One glutamate on the 3'-5' exonuclease of Thiomicrorhabdus indica meets both chains of our starting antibody Fv, with the heavy chain (HC) at its backbone and the light chain (LC) hydrogen-bonding to it as well. All structures and binding effects here are computational predictions, with no experimental measurements behind them.

The target: MQIILYDTEFTAWEGSQERNWSLHWEYKEIIQFSAKKLHLTAQNFDLIDEFHTFVKPIKNVQLSNYIMELTKINQDQIEQGLSAQQLFSEIHQFSENFEVPMYSWGNDLHVLEETAHIHNICLKHLNSCDLRPIFEQFSINTNVSSGQLFKNFDIDLSIQEHNALDDTLSLYESLKQLHKQNPKKLVTLFTDESP

The starting Fv: VH: QVQLLESGGGLVQPGGSLRLSCAASGFFFSFALFSWVRQAPGKGLEWVSGIYGINSDTYYADSVKGRFTISRDNSKNTLYLQMNSLRAEDTAVYYCARNGDPLQVPRYLDYWGQGTLVTVSS VL: QSVLTQPPSASGTPGQRVTISCSGSSSIMKYLKVSWYQQLPGTAPKLLIYKNNKRPSGVPDRFSGSKSGTSASLAISGLQSEDEADYYCSAIVFSVYTWVFGGGTKLTVL

Predicted starting complex, target first:
Amino acid sequence: MQIILYDTEFTAWEGSQERNWSLHWEYKEIIQFSAKKLHLTAQNFDLIDEFHTFVKPIKNVQLSNYIMELTKINQDQIEQGLSAQQLFSEIHQFSENFEVPMYSWGNDLHVLEETAHIHNICLKHLNSCDLRPIFEQFSINTNVSSGQLFKNFDIDLSIQEHNALDDTLSLYESLKQLHKQNPKKLVTLFTDESP
Amino acid sequence: QVQLLESGGGLVQPGGSLRLSCAASGFFFSFALFSWVRQAPGKGLEWVSGIYGINSDTYYADSVKGRFTISRDNSKNTLYLQMNSLRAEDTAVYYCARNGDPLQVPRYLDYWGQGTLVTVSS
Amino acid sequence: QSVLTQPPSASGTPGQRVTISCSGSSSIMKYLKVSWYQQLPGTAPKLLIYKNNKRPSGVPDRFSGSKSGTSASLAISGLQSEDEADYYCSAIVFSVYTWVFGGGTKLTVL
């Protein structure tokens, strides 16, 4: 079976999370997207494709100092990024017309939908699920960030937290450890979660 | 116009060192991904080293690991290959090549330089 | 062990269609995207096909690529004398970020 692991970074300001982006000028727009496509069986844990890009916001074109400090993403990287239309076209192709299920750490589907809404993009049949319940079945504490998840395992990674590429790498390497521990259980959990 | 120009090849004795340069123009160097690929006389293409991702992570073929170092200088738009402890089997034309994929994933090599010859001989 | 196997040689006459195969030794190769490179005598390689079947700008449409399972194929229709070159298939193995090249195929135009 095939699955996609993904993560996003998006525009934010000091206090945005507490306000739930409620100020009239405050939009939640993707600025970084990262994904890894896996082929999973009881015998195989294969990384078969990757996807990474920066993305240009349109409502808040200038990044806040807050989000630049948090993510280490700079304005030049964003200005070289894809448009949101290009991003969702690439996601559609990468996911094989949304047929391959996508998994994030938590509810990144909401971020995809908000960015798509701002750009008048239809995400018909996008299949995105939370990865945390699968890790809970292996008794892993999921009350951690995606970038900290790998620390529950004997994995030697040097990553920057709040970077979609590094956070996706942490998910990938952590999932690989679950596959090593009990590959049949892992595959069964993905089969039962997949539509 | 995308251009890549290798330099720094030459004759060197076994155990010696050599530094190759690849001068780039016609594109945003800082966001590009690069590989070095070599071709021994009369032989096929062999990937040597790559510098990929937004963190400029480096990767090496087993045959050169520990002896070669890939690096880049974004202020000079230049890619480097430091070659130490050279052996006769390192004799080849060395090409620098760019990844053309806009998703910053090293899927294919869309532009190649002309190559620079390294000869390791007594 | 990721190996891409090509025939060492191929030949055809002008106007013919010639195919060059590229066979992967590992099952992961059925998911990896293949690129093809043309190397004219005394020159650097040039990208000919990427993502299995896509042509970069400036490559004639008589060059086409396909892939089925662990095997990829380059087809050259309307063969011309200037197509006499070495042809290499390649893929990247994402788990280790290394490129695998086929051994190359020398195409002779008779």

Residues are numbered sequentially along each chain, and any without an HC or LC label belong to the target.

That glutamate is E50, part of a strand running from D46 to F54. The LC covers the first half, with a salt bridge from LC K33 to D49, while CDR-H3 lies over E50 and F51. CDR-H2 reaches F54 and D166, and CDR-H1 rests against the helical Q77 and Q80. Each step makes substitutions in the template, meaning the best design so far, and is compared with it.

## Step 1: Three conservative swaps

HC L103I + HC R107K + LC Y31F scores above the starting design and becomes the template.

HC I103 stays against F51 and exchanges E90 for H52, while nearby HC V105 loses F51. HC K107 does what the arginine did, pairing with D49 and hydrogen-bonding to the E50 backbone. LC F31 still lies against H39 and I48, without the tyrosine's hydrogen bond to H39. That bond seems dispensable, but the contacts don't reveal which substitution helps.

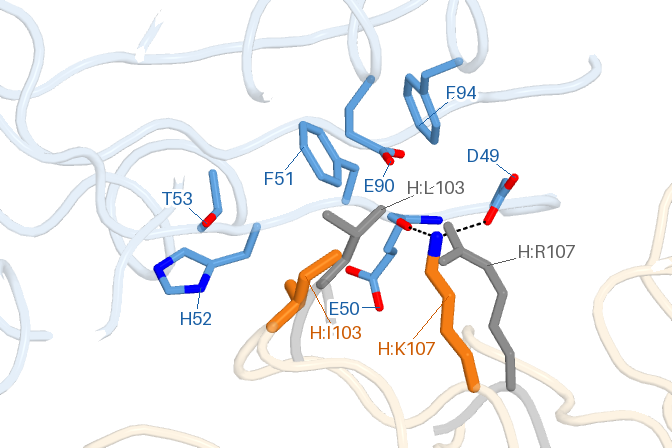
HC L103I + HC R107K near target D49, E50, F51 and H52, with old side chains in gray, new ones in orange and target residues in blue. The close-ups each come from a single predicted structure, whose polar contacts are dashed; a bond that most other predictions lack is treated as absent in the text.

## Step 2: The same positions again

With HC I103M + HC K107Y + LC F31I, predicted affinity falls sharply.

The complex can't be modelled reliably, so there are no new contacts to read. Tyrosine cannot supply the charge HC K107 offered D49, isoleucine lacks the flat ring that covered H39 and I48, and methionine is more flexible than HC I103. Any of these could contribute.

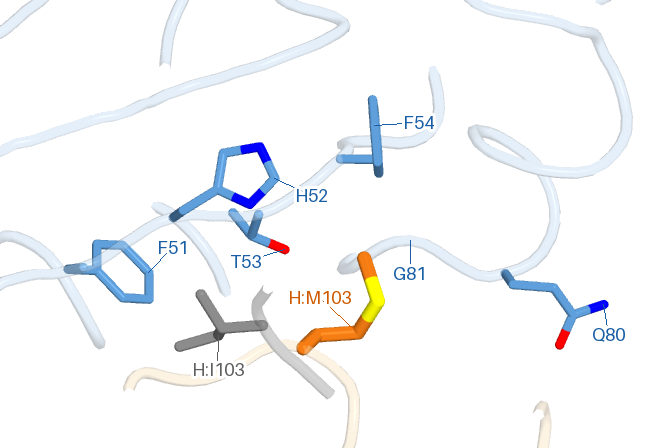
HC I103M beside target F51, H52, T53 and F54.

## Step 3: Longer side chains

HC I103R + LC I28M scores below the template.

HC R103 leaves F51 and H52 for Q80, G81 and L82, hydrogen-bonding to the Q80 backbone, and HC Q104 picks up F51. LC M28 keeps D46 and adds I48, which LC L32 loses. The new contacts largely replace old ones, and may not repay the cost of ordering two long, flexible side chains.

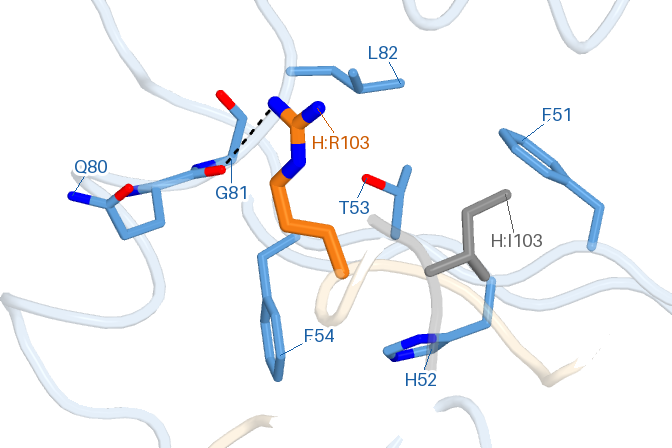
HC I103R with target F51, H52, Q80, G81 and L82.

## Step 4: Threonine, proline and tyrosine

Predicted affinity drops steeply for HC I54T + HC V105P + LC F31Y.

No dependable binding arrangement emerges. LC Y31 was accommodated in the starting design, so suspicion falls more on the HC substitutions. Threonine offers F54 less nonpolar surface than isoleucine, and proline restricts the CDR-H3 backbone where HC V105 met E50.

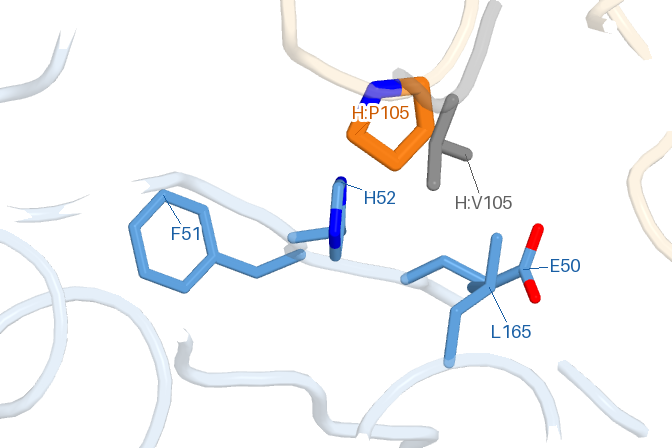
HC V105P next to target E50, F51 and H52.

## Step 5: Smaller side chains in both CDR3 loops

HC I103V + LC F94L + LC Y97V scores about level with the template, which stays in place.

HC V103 only grazes H52. LC L94 retains L47 and D49 but gives up the phenylalanine's hold on I48 and E50. LC V97 has no lasting contact, so the tyrosine's hydrogen bond to E50 is gone. The contacts don't explain why these losses cost so little, but the CDR-L3 rings appear replaceable here.

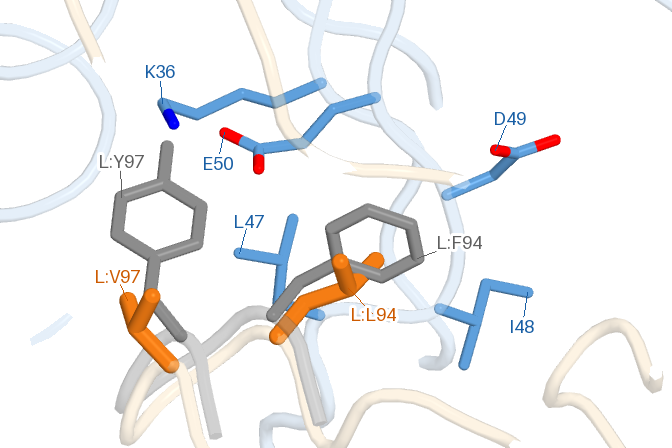
LC F94L + LC Y97V along target L47, I48, D49 and E50.

## Step 6: CDR-H3 and CDR-L2

HC I103R + HC V105Y + LC K51Q scores far below the template.

The models give no trustworthy placement for this Fv. HC R103 still allowed a modelled complex in step 3, and LC K51 only brushed E90. One plausible reading is that tyrosine is too bulky for the space HC V105 fills beside E50, though the three effects can't be separated.

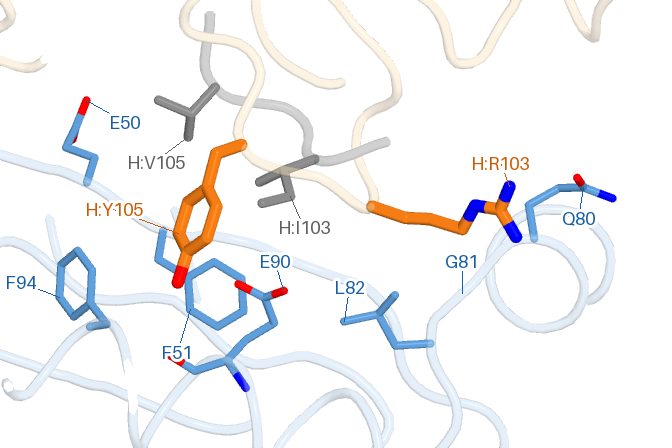
HC I103R + HC V105Y laid onto the template's pose, near target E50, F51, Q80 and L82.

## Step 7: A ring and an acid

Predicted affinity rises with HC I54Y + LC S95E, and both are carried forward.

HC I54 touched only F54, whereas the tyrosine spreads across H52, F54 and L165. A broad ring is a natural match for this aromatic and nonpolar patch. LC E95 settles against L47, which the serine merely skimmed along with Y172, and HC V105 regains F51. Fuller packing may explain the gain, with the credit shared.

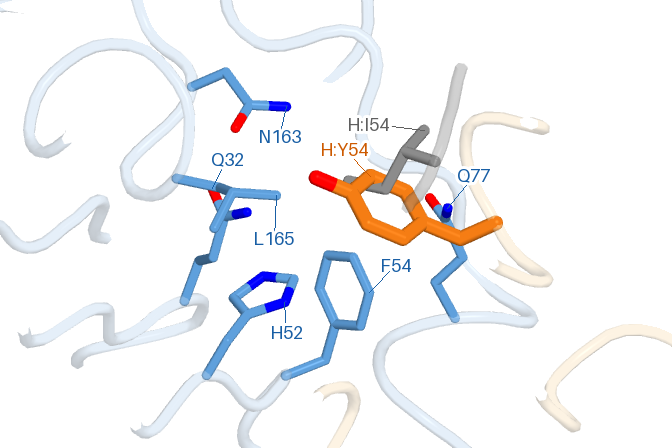
HC I54Y among target H52, F54 and L165.

## Step 8: Adding a charge, removing a hydroxyl

For HC I103D + LC Y97F, predicted affinity falls.

In the current template, HC I103 touches F51 and E90. Aspartate keeps only F51, and a negative charge is probably unwelcome between a phenyl ring and a glutamate. LC F97 remains against E50 without the hydrogen bond, and HC Y54 slips off L165. Since step 5 lost the same bond at little overall cost, the aspartate is the likelier cause.

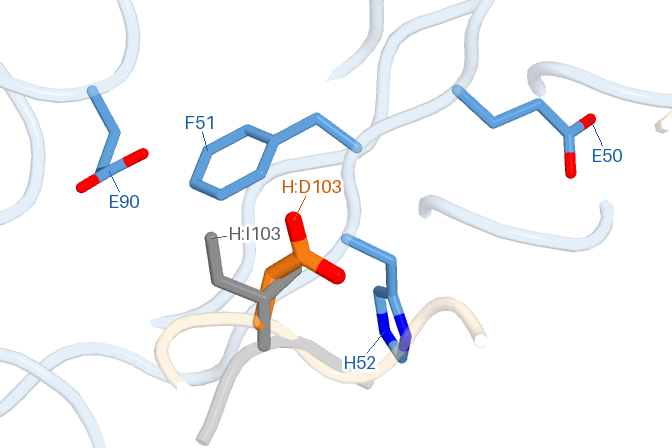
HC I103D near target F51, H52 and E90.

## Step 9: Charges along the strand

HC Q104D + LC V96T + LC Y97K leaves predicted affinity essentially unchanged, so the template is retained.

HC Q104 lay against H52 and F54, with a backbone-to-backbone hydrogen bond to H52. The aspartate also bonds to the H52 backbone but rests on F51. Around it, HC I103 shifts from F51 to T53 and bonds to H52, while HC V105 loses F51 and H52.

LC K97 turns the tyrosine's hydrogen bond to E50 into a salt bridge, but sits close to the positive K36, which may cancel the benefit. LC E95 adds Y172, and neither residue at LC 96 makes lasting contact.

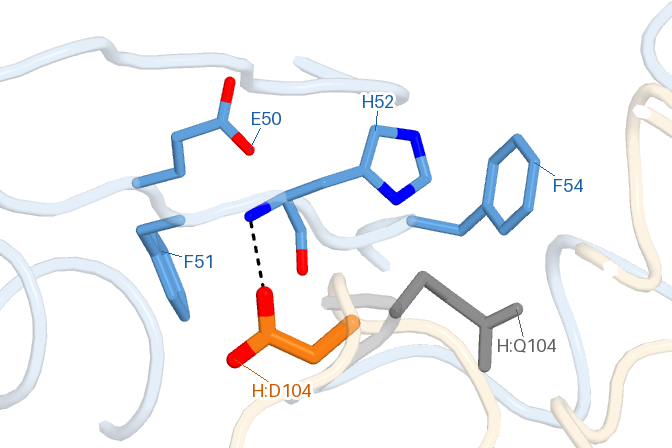
HC Q104D beside target F51, H52 and F54.

## Step 10: Two nonpolar swaps

HC V105A + LC F31L lands far below the template.

The valine touched E50, F51 and H52, but alanine reaches only E50, and HC Q104 loses its packing against H52. LC L31 meets H39 and I48 just as the phenylalanine did, though perhaps less snugly. The visible damage is in CDR-H3, yet the leucine may share the blame.

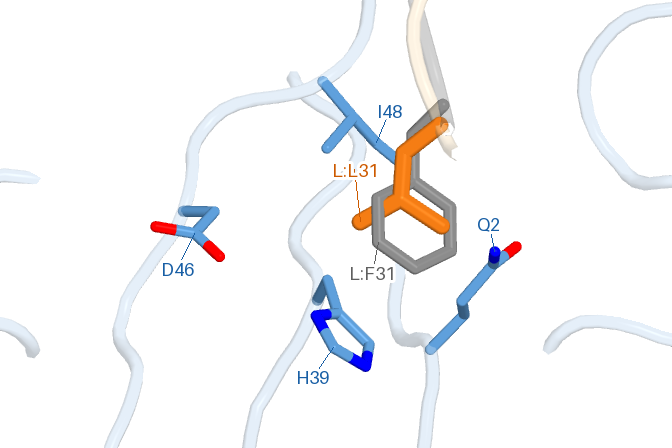
LC F31L against target H39 and I48.

## Step 11: CDR-H2 and CDR-H3

Predicted affinity declines with HC Y54R + HC P102G + HC Q104E.

HC R54 trades the tyrosine's coverage of H52, F54 and L165 for a hydrogen bond to Q160. HC E104 stays against H52 and F54 but lacks the backbone bond to H52. HC G102 loses the proline's light touch on L82 and probably loosens the loop, and HC V105 leaves F51. Lost packing and added flexibility could both be responsible.

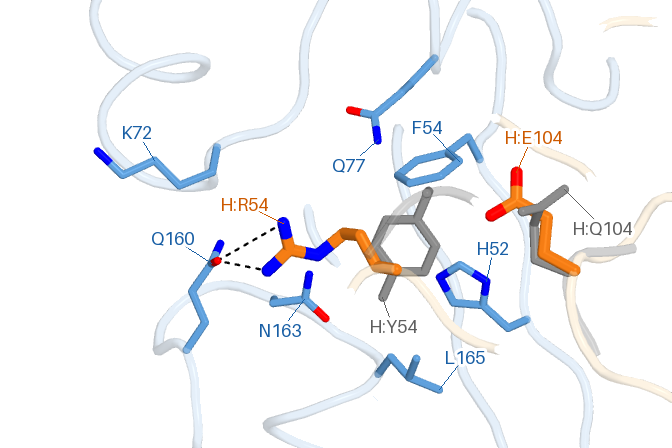
HC Y54R + HC Q104E with target H52, F54, Q160 and L165.

## Step 12: CDR-H1 and CDR-H3

HC S30P + HC F31V + HC Q104D scores above the template and replaces it.

HC V31 touches both Q77 and Q80, where the phenylalanine had been reaching only Q80, and HC F28 adds D76. HC 30 stays off the target, though proline may steady the loop. As in step 9, HC D104 takes over F51 from HC I103 and HC V105, and both it and HC I103 hydrogen-bond to H52.

There are apparent costs: HC Y54 leaves L165, and HC D57 approaches the like-charged D166. HC Q104D brought no net gain with its earlier partners, so a better fit of CDR-H1 to the helix may matter, but that isn't isolated.

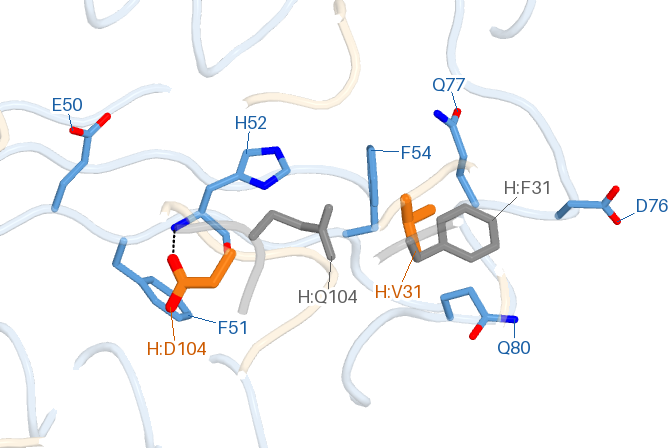
HC F31V + HC Q104D with target F51, H52, Q77 and Q80.

## Step 13: Lysine and valine

Predicted affinity falls a long way with HC Y54K + HC I103V.

In this template, HC Y54 lies against F54 and N163 and hydrogen-bonds to N163 and the T71 backbone. Lysine keeps touching N163 and pairs with D166, but loses the rest. HC V103 reaches only H52 and T53, giving up the isoleucine's bond to H52 and its contacts with F54, Q80 and G81. HC D104 also loses F51 and its bond to H52.

HC K107 regains a salt bridge to D49 that the template lacks, and HC D57 no longer crowds D166. Better charge pairing apparently can't make up for the lost packing and hydrogen bonds.

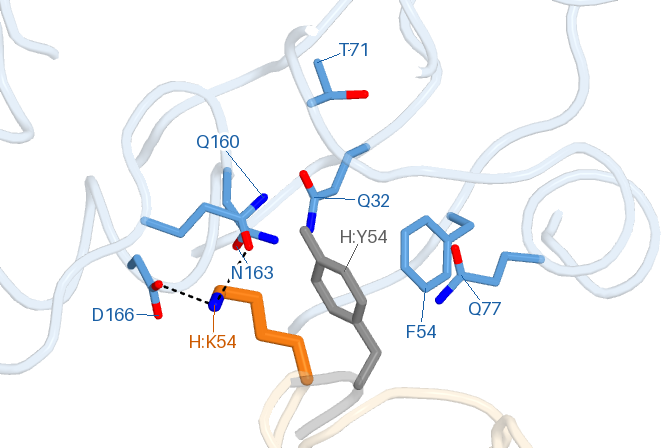
HC Y54K near target F54, T71, N163 and D166.

## Step 14: Added bulk on each chain

HC G53N + LC L32F scores far below the template.

Like the glycine, HC N53 only brushes L165, and LC F32 meets I48 as the leucine did. LC I28 loses D46, while HC K107 recovers D49. These small shifts don't explain so large a drop, although crowding or backbone strain might.

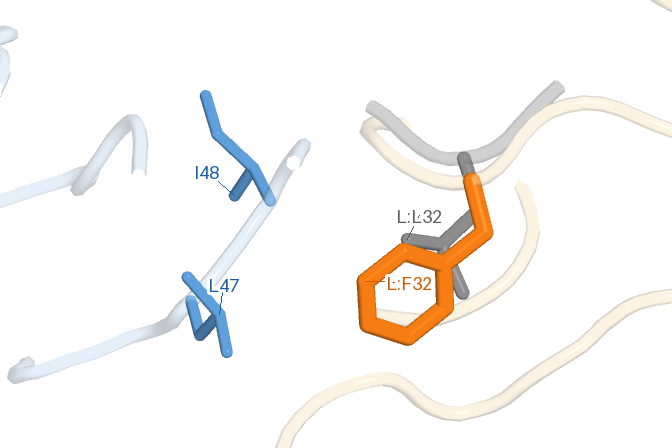
LC L32F beside target L47 and I48.

## What this target wants

The best design comes from step 12 and scores far above the start, with a confidently predicted interface. It carries HC S30P + F31V + I54Y + L103I + Q104D + R107K and LC Y31F + S95E.

Its sequence: VH: QVQLLESGGGLVQPGGSLRLSCAASGFFFPVALFSWVRQAPGKGLEWVSGIYGYNSDTYYADSVKGRFTISRDNSKNTLYLQMNSLRAEDTAVYYCARNGDPIDVPKYLDYWGQGTLVTVSS VL: QSVLTQPPSASGTPGQRVTISCSGSSSIMKFLKVSWYQQLPGTAPKLLIYKNNKRPSGVPDRFSGSKSGTSASLAISGLQSEDEADYYCSAIVFEVYTWVFGGGTKLTVL

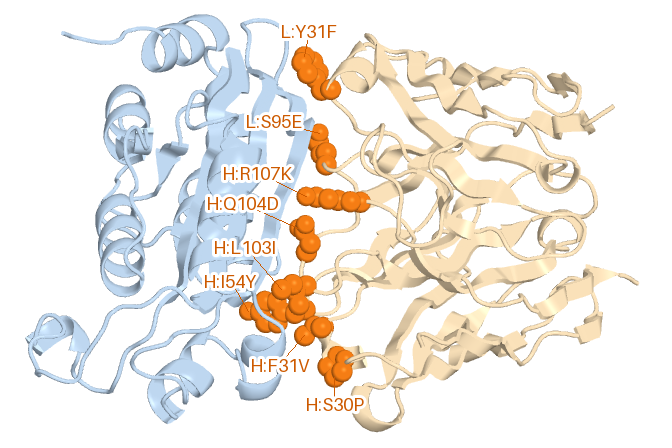
The whole final complex, with the target in pale blue, the binder in pale orange and side chains that differ from the start as orange spheres.

The predictions favor close packing along the D46 to F54 strand, supported by backbone hydrogen bonds. In CDR-H3, that means isoleucine at HC 103 and aspartate at HC 104 bonding to H52, valine at HC 105 against E50, and lysine at HC 107 bonding to the E50 backbone. Alongside, they favor tyrosine at HC 54 for F54, N163 and T71, and nonpolar HC F28 and HC V31 against the helix around Q80.

On the LC, the preferred design has a ring at LC 31 over H39 and I48, leucine at LC 32, and salt bridges from LC K33 to D49 and LC E95 to K176. LC 94 and LC 97 look more tolerant.

The models argue against charge at HC 103, basic residues at HC 54, replacing HC V105, and enlarging HC G53 and LC L32 together. Because substitutions always came in groups, these are leads rather than rules for single positions. Throughout, an extra salt bridge is not enough to raise predicted affinity when packing or nearby charges work against it.